Side-chain changes in a minibinder against a NifU N-terminal domain

The site on this target, an alphaproteobacterial NIF system FeS cluster assembly NifU N-terminal domain-containing protein, mixes arginines and acidic residues with nonpolar and aromatic side chains, spread mostly over helices and loops. A binder has to cover the nonpolar surface without stranding charged groups away from both water and a partner. All structures here are models, and every effect on binding is a prediction drawn from them rather than a measurement.

Target sequence: MANELYQKQIIELARESRKRTRIDAPDTTIRFDNPLCGDRIDLDFLIEDGRISDIGFKVRGCALCEASSELLAQNANGYQLQELNTVGSKLSDYLVGKIENPDWEGFEVFEPVKSVPPRHECVLLPFNAIKKVI

Starting binder, 94 residues: MPKEEVEKMRKAIQKFAETGNEEKLLSTLAKVQYDYILEQGYKGFGMFAVMRILLKEFAKENNLSLEYAEELVDMVYKSVKKDALYELRKRAKQ

The predicted pose of the binder on its target:
Amino acid sequence: MANELYQKQIIELARESRKRTRIDAPDTTIRFDNPLCGDRIDLDFLIEDGRISDIGFKVRGCALCEASSELLAQNANGYQLQELNTVGSKLSDYLVGKIENPDWEGFEVFEPVKSVPPRHECVLLPFNAIKKVI
Amino acid sequence: MPKEEVEKMRKAIQKFAETGNEEKLLSTLAKVQYDYILEQGYKGFGMFAVMRILLKEFAKENNLSLEYAEELVDMVYKSVKKDALYELRKRAKQ
């Protein structure tokens, strides 16, 4: 069960996420801490002309949390922050099987998570953090 | 000392040395640890200390960093902890 979540691409994304850093003087910081499971994320954004120009973060969680945060950082440049709520909603719909294609290249690595509902929140961590504030 | 579980971990590490299949290593270690925790309850988390020793020994023997060994343990620990705690809490309510 848990062991099927170790796909090569998820491991690679999780490793890349660990190289990411916080932004020293961000335009916006979003923090989320889940006291029940101990997952935490700090998201930093630089904003130019109302759109994301750079992303930094620090995440504490499983490899799925790390991989999702890395995919956010790889894809969100050019978006408005509120548009990320739509991306997150569509990712949630993808995980429960309501849609076949998520917005961003790379989200398909989460196909195995569809059958593990308790782990959907791991994949959604960065987007749920944004939704709570934005 | 859980000899059967330790033997499974040693075999998984040896197979990783032979194949380079990191995904299989992580999934096998996670399954061994998860099953042991479900059998022993919360006390089963103590076997992560054994896993750490085995992976550090492997890293030394193969000129890999101890940081790499700790990364592997951390990846297994964080995933198993979530699944095992969820299941143990569910069983405690029944």

The binder initially meets the target with two helices. Helix 2 lies against the target's Asn3, Tyr6, Gln7, Lys8, Ile11 and Arg15, while helix 4 runs from Arg15 and Arg18 past Gly61 and Cys62 to Asp39 and Arg119. Each candidate is made from, and compared with, the best design so far, called the incumbent. Changes are always in the binder.

The first candidate combines L26V and L72F. Leu26 rests against the target's Tyr6 and Ile11, and Leu72 only grazes its Arg15. The modelled interface deteriorates sharply, leaving no reliable binding arrangement. Valine may be too short to reach the nonpolar patch, or phenylalanine too bulky for its place; the pair does not distinguish these possibilities.

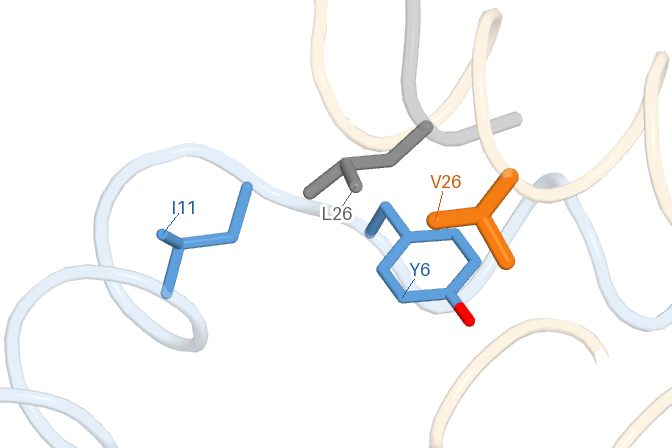
L26V overlaid on the earlier pose beside target Tyr6 and Ile11, with the old side chain gray, the new one orange and target residues blue. Throughout, dashed lines are the polar contacts of just the one model drawn; the text goes by what most predictions agree on, which may be fewer bonds.

L85F enlarges a helix 4 leucine that has no persistent contact with the target. The change is predicted to be very harmful, and the binder finds no settled position. Interface contacts do not explain this, although a ring here might disturb the binder's own packing.

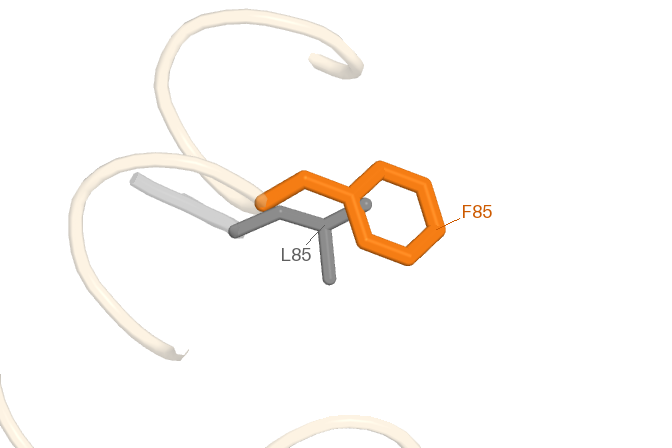
L85F, with no target residue near enough to be shown.

E22T and K82A remove two charges. Glu22 forms a salt bridge with the target's Arg15, while Lys82 forms one with Asp39 and lies against Arg119 and Cys122. The modelled interaction gets much weaker, with no dependable placement. Losing an ion pair on each helix is a plausible cause, but the share of each is unknown.

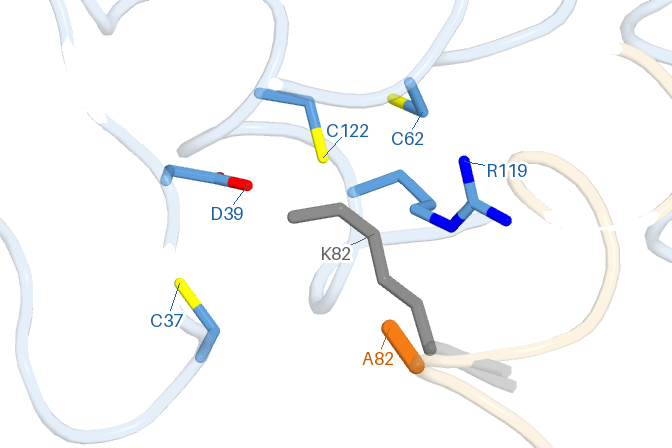
K82A overlaid on the earlier pose, with target Cys37, Asp39, Cys62, Arg119 and Cys122.

E22V alters Glu22 alone, replacing this partner of the target's Arg15 with a short, branched hydrocarbon. It is predicted to destabilize the complex severely, and the binding mode becomes uncertain. Valine cannot pair with arginine and suits helices less well, so the result argues for keeping the glutamate.

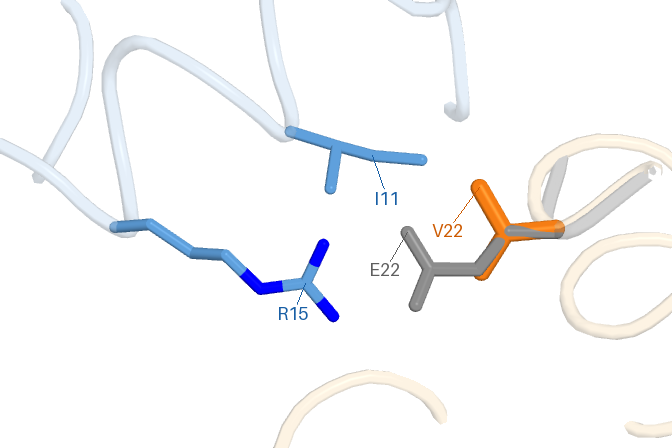
E22V overlaid on the earlier pose, with target Ile11 and Arg15.

M75F puts an aromatic ring in place of a methionine that touches the target's Ile11 and has a backbone hydrogen bond with its Tyr6. The modelled interface improves, and this candidate becomes the incumbent. Phe75 keeps both interactions and also reaches Ala14, Arg15, Arg18 and Ala63. The broad, rigid ring probably fills a hollow lined by these nonpolar residues and the hydrocarbon stems of the arginines more fully than methionine does.

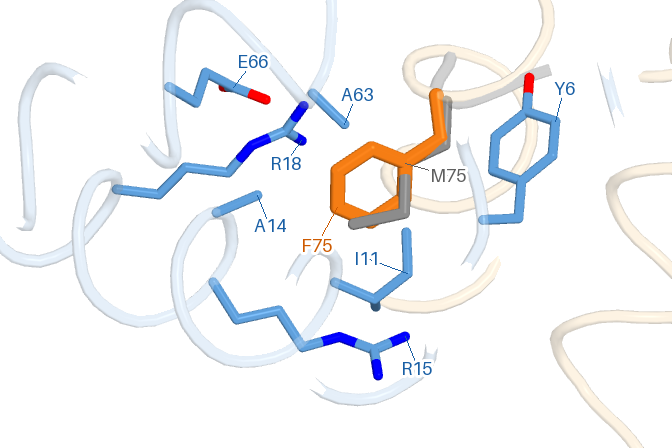
M75F among target Tyr6, Ile11, Ala14, Arg15, Arg18, Ala63 and Glu66.

The next candidate pairs L72F with K82M. Leu72 sits at the fringe of the target's Arg15, and Lys82 now bridges to both Asp39 and Glu121 while touching Arg119 and Cys122. Together the changes are predicted to be highly harmful, and no well-defined complex emerges. Methionine offers similar length without the charge, which could matter between two acids, but L72F may also be responsible.

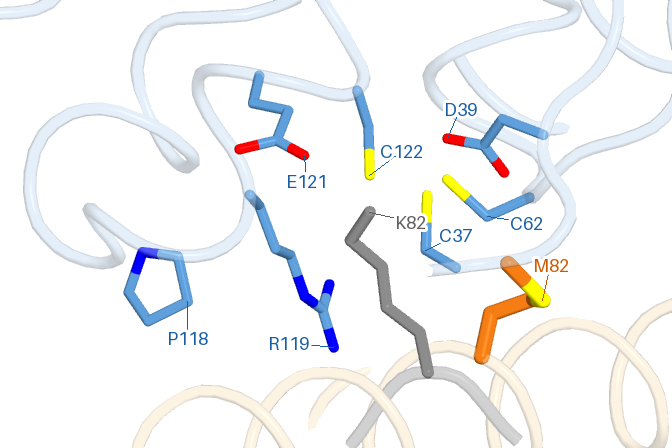
K82M with target Cys37, Asp39, Cys62, Pro118, Arg119, Glu121 and Cys122.

E71V and K78R both fall on helix 4. Glu71 lies along the target's Arg15 and forms a salt bridge with it; Lys78 touches Gly61 and Cys62, close to the like charge of Arg18. The modelled interaction becomes far weaker and the binder's position is unresolved. A lost ion pair, a bulkier cation near Arg18, or both could account for this.

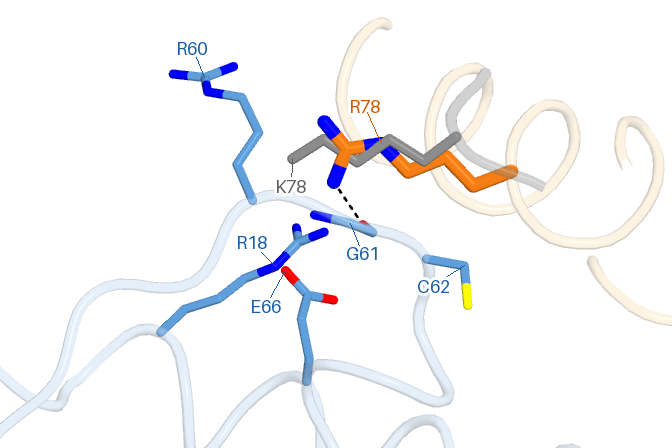
K78R with target Arg18, Arg60, Gly61, Cys62 and Glu66.

L72W places the largest side chain where leucine makes only marginal contact with the target's Arg15. The modelled interface deteriorates greatly, with no trustworthy arrangement of the chains. So faint a contact explains little, but all the aromatic substitutions tried here accompany large losses, suggesting that there is little room for a ring.

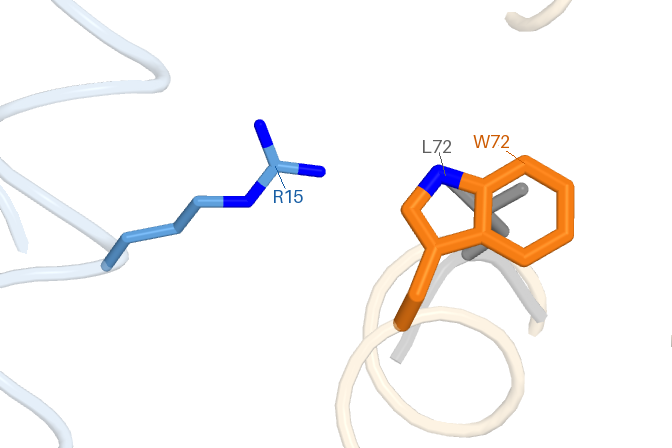
L72W overlaid on the earlier pose, next to target Arg15.

F75Y adds a hydroxyl to the ring that sits among the target's Ile11, Ala14, Arg15, Arg18 and Ala63. The addition is predicted to destabilize the complex strongly, and the binder no longer docks convincingly. A hollow that accepts methionine and prefers phenylalanine may lack the space, or the hydrogen-bond partner, that a buried hydroxyl needs.

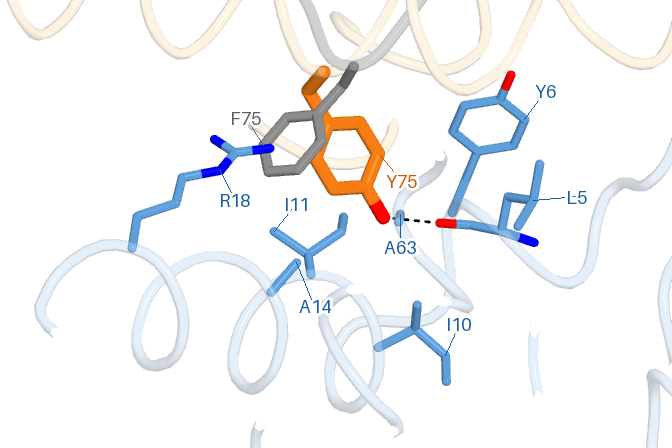
F75Y among target Leu5, Tyr6, Ile10, Ile11, Ala14, Arg18 and Ala63.

Y68W and S79D come together. Tyr68 just brushes the target's Arg15, and Ser79 hydrogen-bonds with its Arg119, partly through the backbone. The modelled interaction gets stronger, and both changes pass into the incumbent. Trp68 remains peripheral, whereas Asp79 keeps the backbone bond, forms a salt bridge with Arg119, and both touches and hydrogen-bonds to Tyr6. Elsewhere, binder Lys78 loses contact with Cys62. A carboxylate linking two target side chains is the likelier source of the gain, though neither change is tested alone.

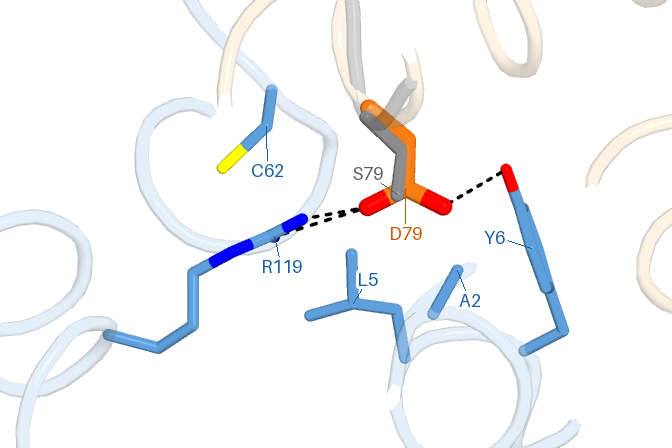
S79D with target Ala2, Leu5, Tyr6, Cys62 and Arg119.

N21S and L38I alter a loop asparagine and a helix 2 leucine, neither in regular contact with the target. The pair is predicted to be harmless but offers no clear gain, so the incumbent stays. The new residues also remain off the interface, as fits the neutral result.

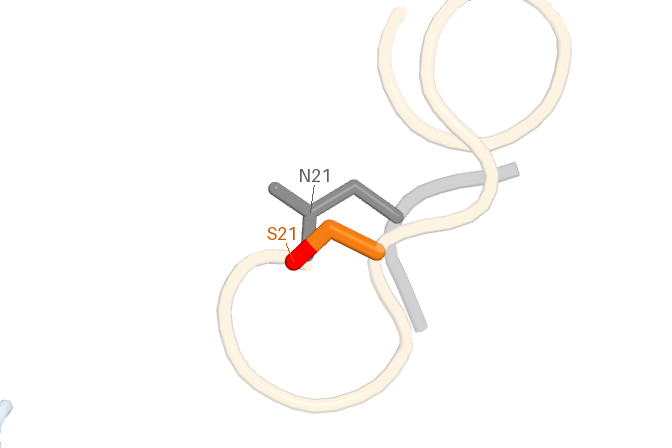
N21S, with no target residue within drawing range.

E22A and E23D shorten neighbouring glutamates. Glu22 pairs with the target's Arg15, and Glu23 lies across its Tyr6, Gln7 and Lys8. The modelled interface deteriorates badly, and no credible placement remains. Loss of the Glu22 charge could suffice, given the E22V result, so the effect of aspartate at position 23 is unresolved.

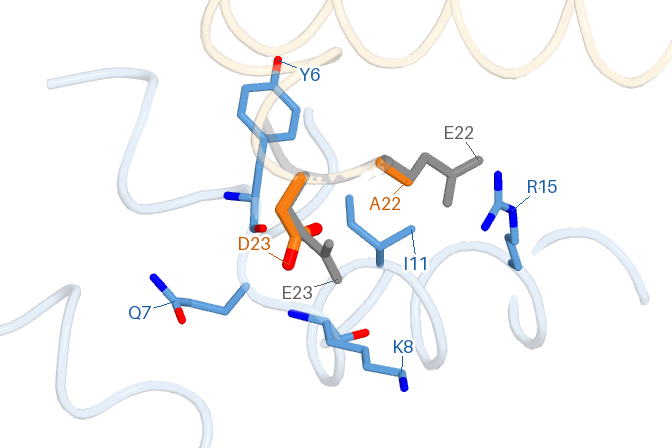
E23D and E22A overlaid on the earlier pose, with target Tyr6, Gln7, Lys8, Ile11 and Arg15.

E23M exchanges the same Glu23, still against the target's Tyr6, Gln7 and Lys8, for an uncharged side chain of similar length. This is predicted to stabilize the complex, and the candidate takes over as incumbent. Met23 retains those contacts and adds Ile11. Binder Ser27 gains contact with Tyr6, while Phe75 loses its backbone hydrogen bond with Tyr6 and Asp83 loses touch with the target's Met1. The glutamate had no salt bridge despite the nearby lysine, so methionine probably covers the same surface without the cost of partly burying a charge.

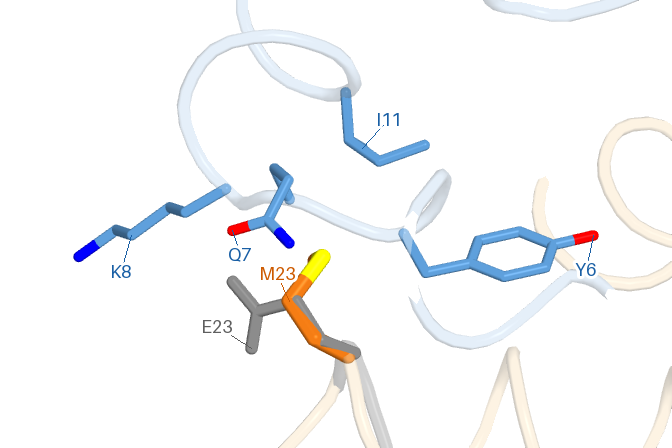
E23M against target Tyr6, Gln7, Lys8 and Ile11.

E71D removes one methylene from the glutamate that lies along the target's Arg15 and pairs with it. The modelled interaction gets weaker, and the change is dropped. Asp71 forms a salt bridge with Arg18 instead and loses both interactions with Arg15. Charge alone seems insufficient: glutamate has the reach for Arg15, while Arg18 already has a partner in binder Asp74.

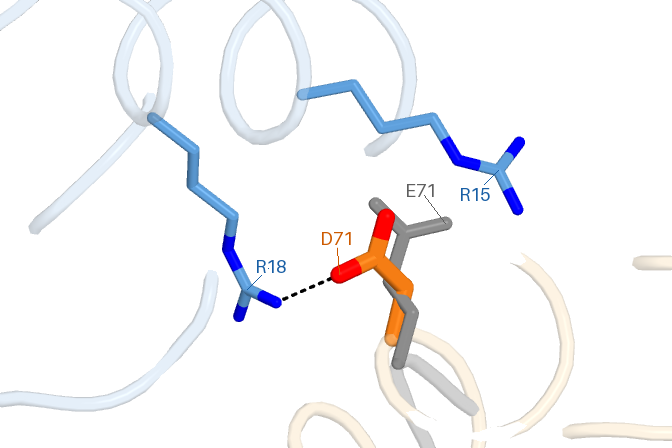
E71D with target Arg15 and Arg18.

M1D makes the binder's first residue, which has no lasting target contact, acidic. The modelled interface is essentially unchanged, and the incumbent is retained. Asp1 likewise finds no partner, presumably being too remote for its charge to matter.

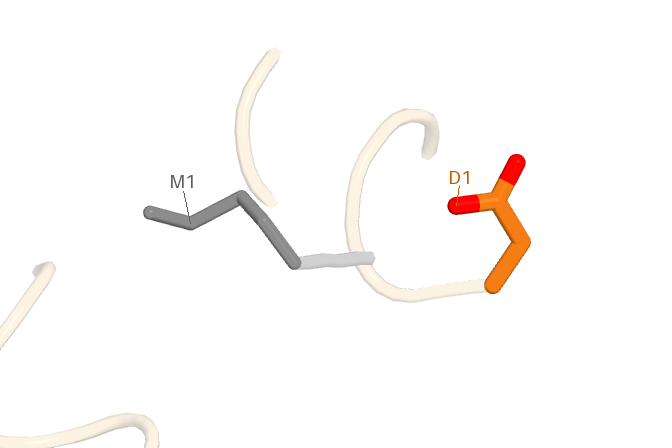
M1D, with the old binder overlaid on the new pose and no target residue close enough to show.

Y86L replaces a tyrosine that touched the target's Pro118 in the starting design but has no consistent contact in the incumbent. The predicted interaction holds about level, and the change is not kept. Leu86 also stays clear of the target, and renewed contact between binder Asp83 and target Met1 brings no evident benefit.

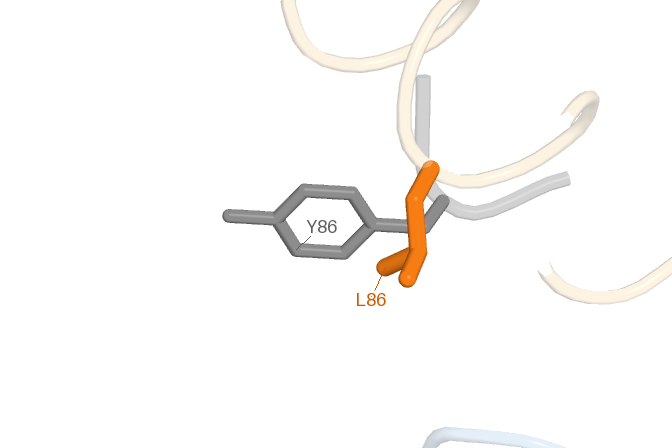
Y86L, with no target residue near enough to appear.

D79W substitutes a large ring for the aspartate that links the target's Tyr6 and Arg119. The change is predicted to be severely harmful, leaving the complex without a clear geometry. Serine and aspartate are both small and polar, whereas tryptophan probably crowds this junction as well as removing the salt bridge.

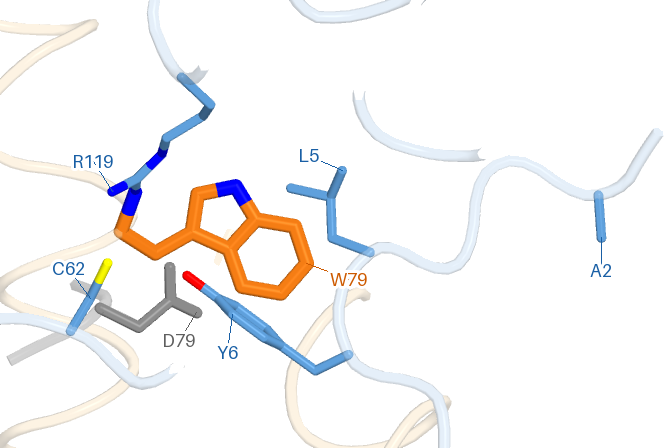
D79W with target Ala2, Leu5, Tyr6, Cys62 and Arg119.

D35N neutralizes a helix 2 aspartate that makes no sustained contact with the target. It is predicted to be neither helpful nor harmful, and the incumbent stands. Asn35 remains outside the interface, where the charge appears dispensable.

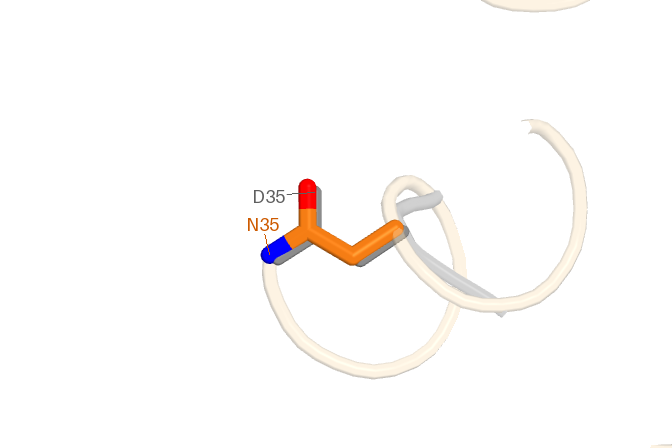
D35N, with no target residue in range.

The best design overall is the E23M candidate, which also carries M75F, Y68W and S79D. Its modelled interface is confidently placed and much improved over the start.

Final binder: MPKEEVEKMRKAIQKFAETGNEMKLLSTLAKVQYDYILEQGYKGFGMFAVMRILLKEFAKENNLSLEWAEELVDFVYKDVKKDALYELRKRAKQ

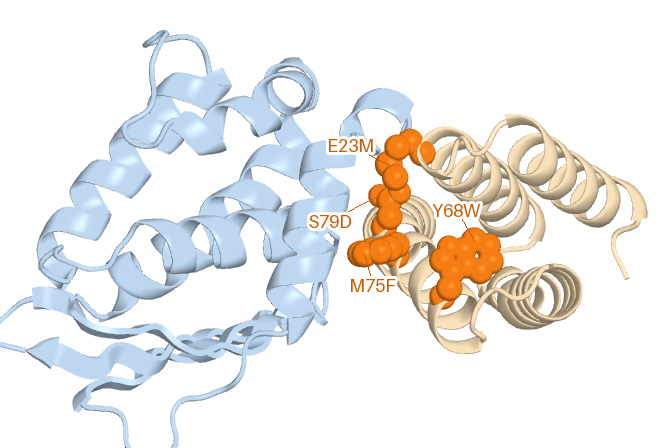
The final complex, with the target pale blue, the binder pale orange and side chains that differ from the start as orange spheres.

The predictions favor a binder with a closely fitted nonpolar centre surrounded by paired charges. Phenylalanine at binder position 75 fits among the target's Ile11, Ala14, Arg15, Arg18 and Ala63, and methionine at 23 covers Tyr6, Gln7, Lys8 and Ile11. Binder Leu26, Ser27 and Ala30 complete the cover over Tyr6.

Around this centre, the models favor full-length glutamates at 22 and 71 for the target's Arg15, and a small polar residue at 79, probably best as aspartate, between Tyr6 and Arg119. Binder Asp74 and Asp83 pair with Arg18 and Arg119, and Arg89 hydrogen-bonds to the backbone of target Leu36, though none of these is varied. Lysine at 82 complements the target's Asp39 and Glu121 and looks worth keeping, although, like Leu26 and Lys78, it is only changed alongside another residue.

The changes predicted to weaken binding, and so best avoided, are a hydroxyl on the ring at 75, loss of the acid at 22, a shorter acid at 71, and bulky aromatics at 72, 79 or 85. The substitutions tried at 1, 21, 35, 38 and 86 make little predicted difference, but position 85 warns that a residue without target contacts is not necessarily free to change.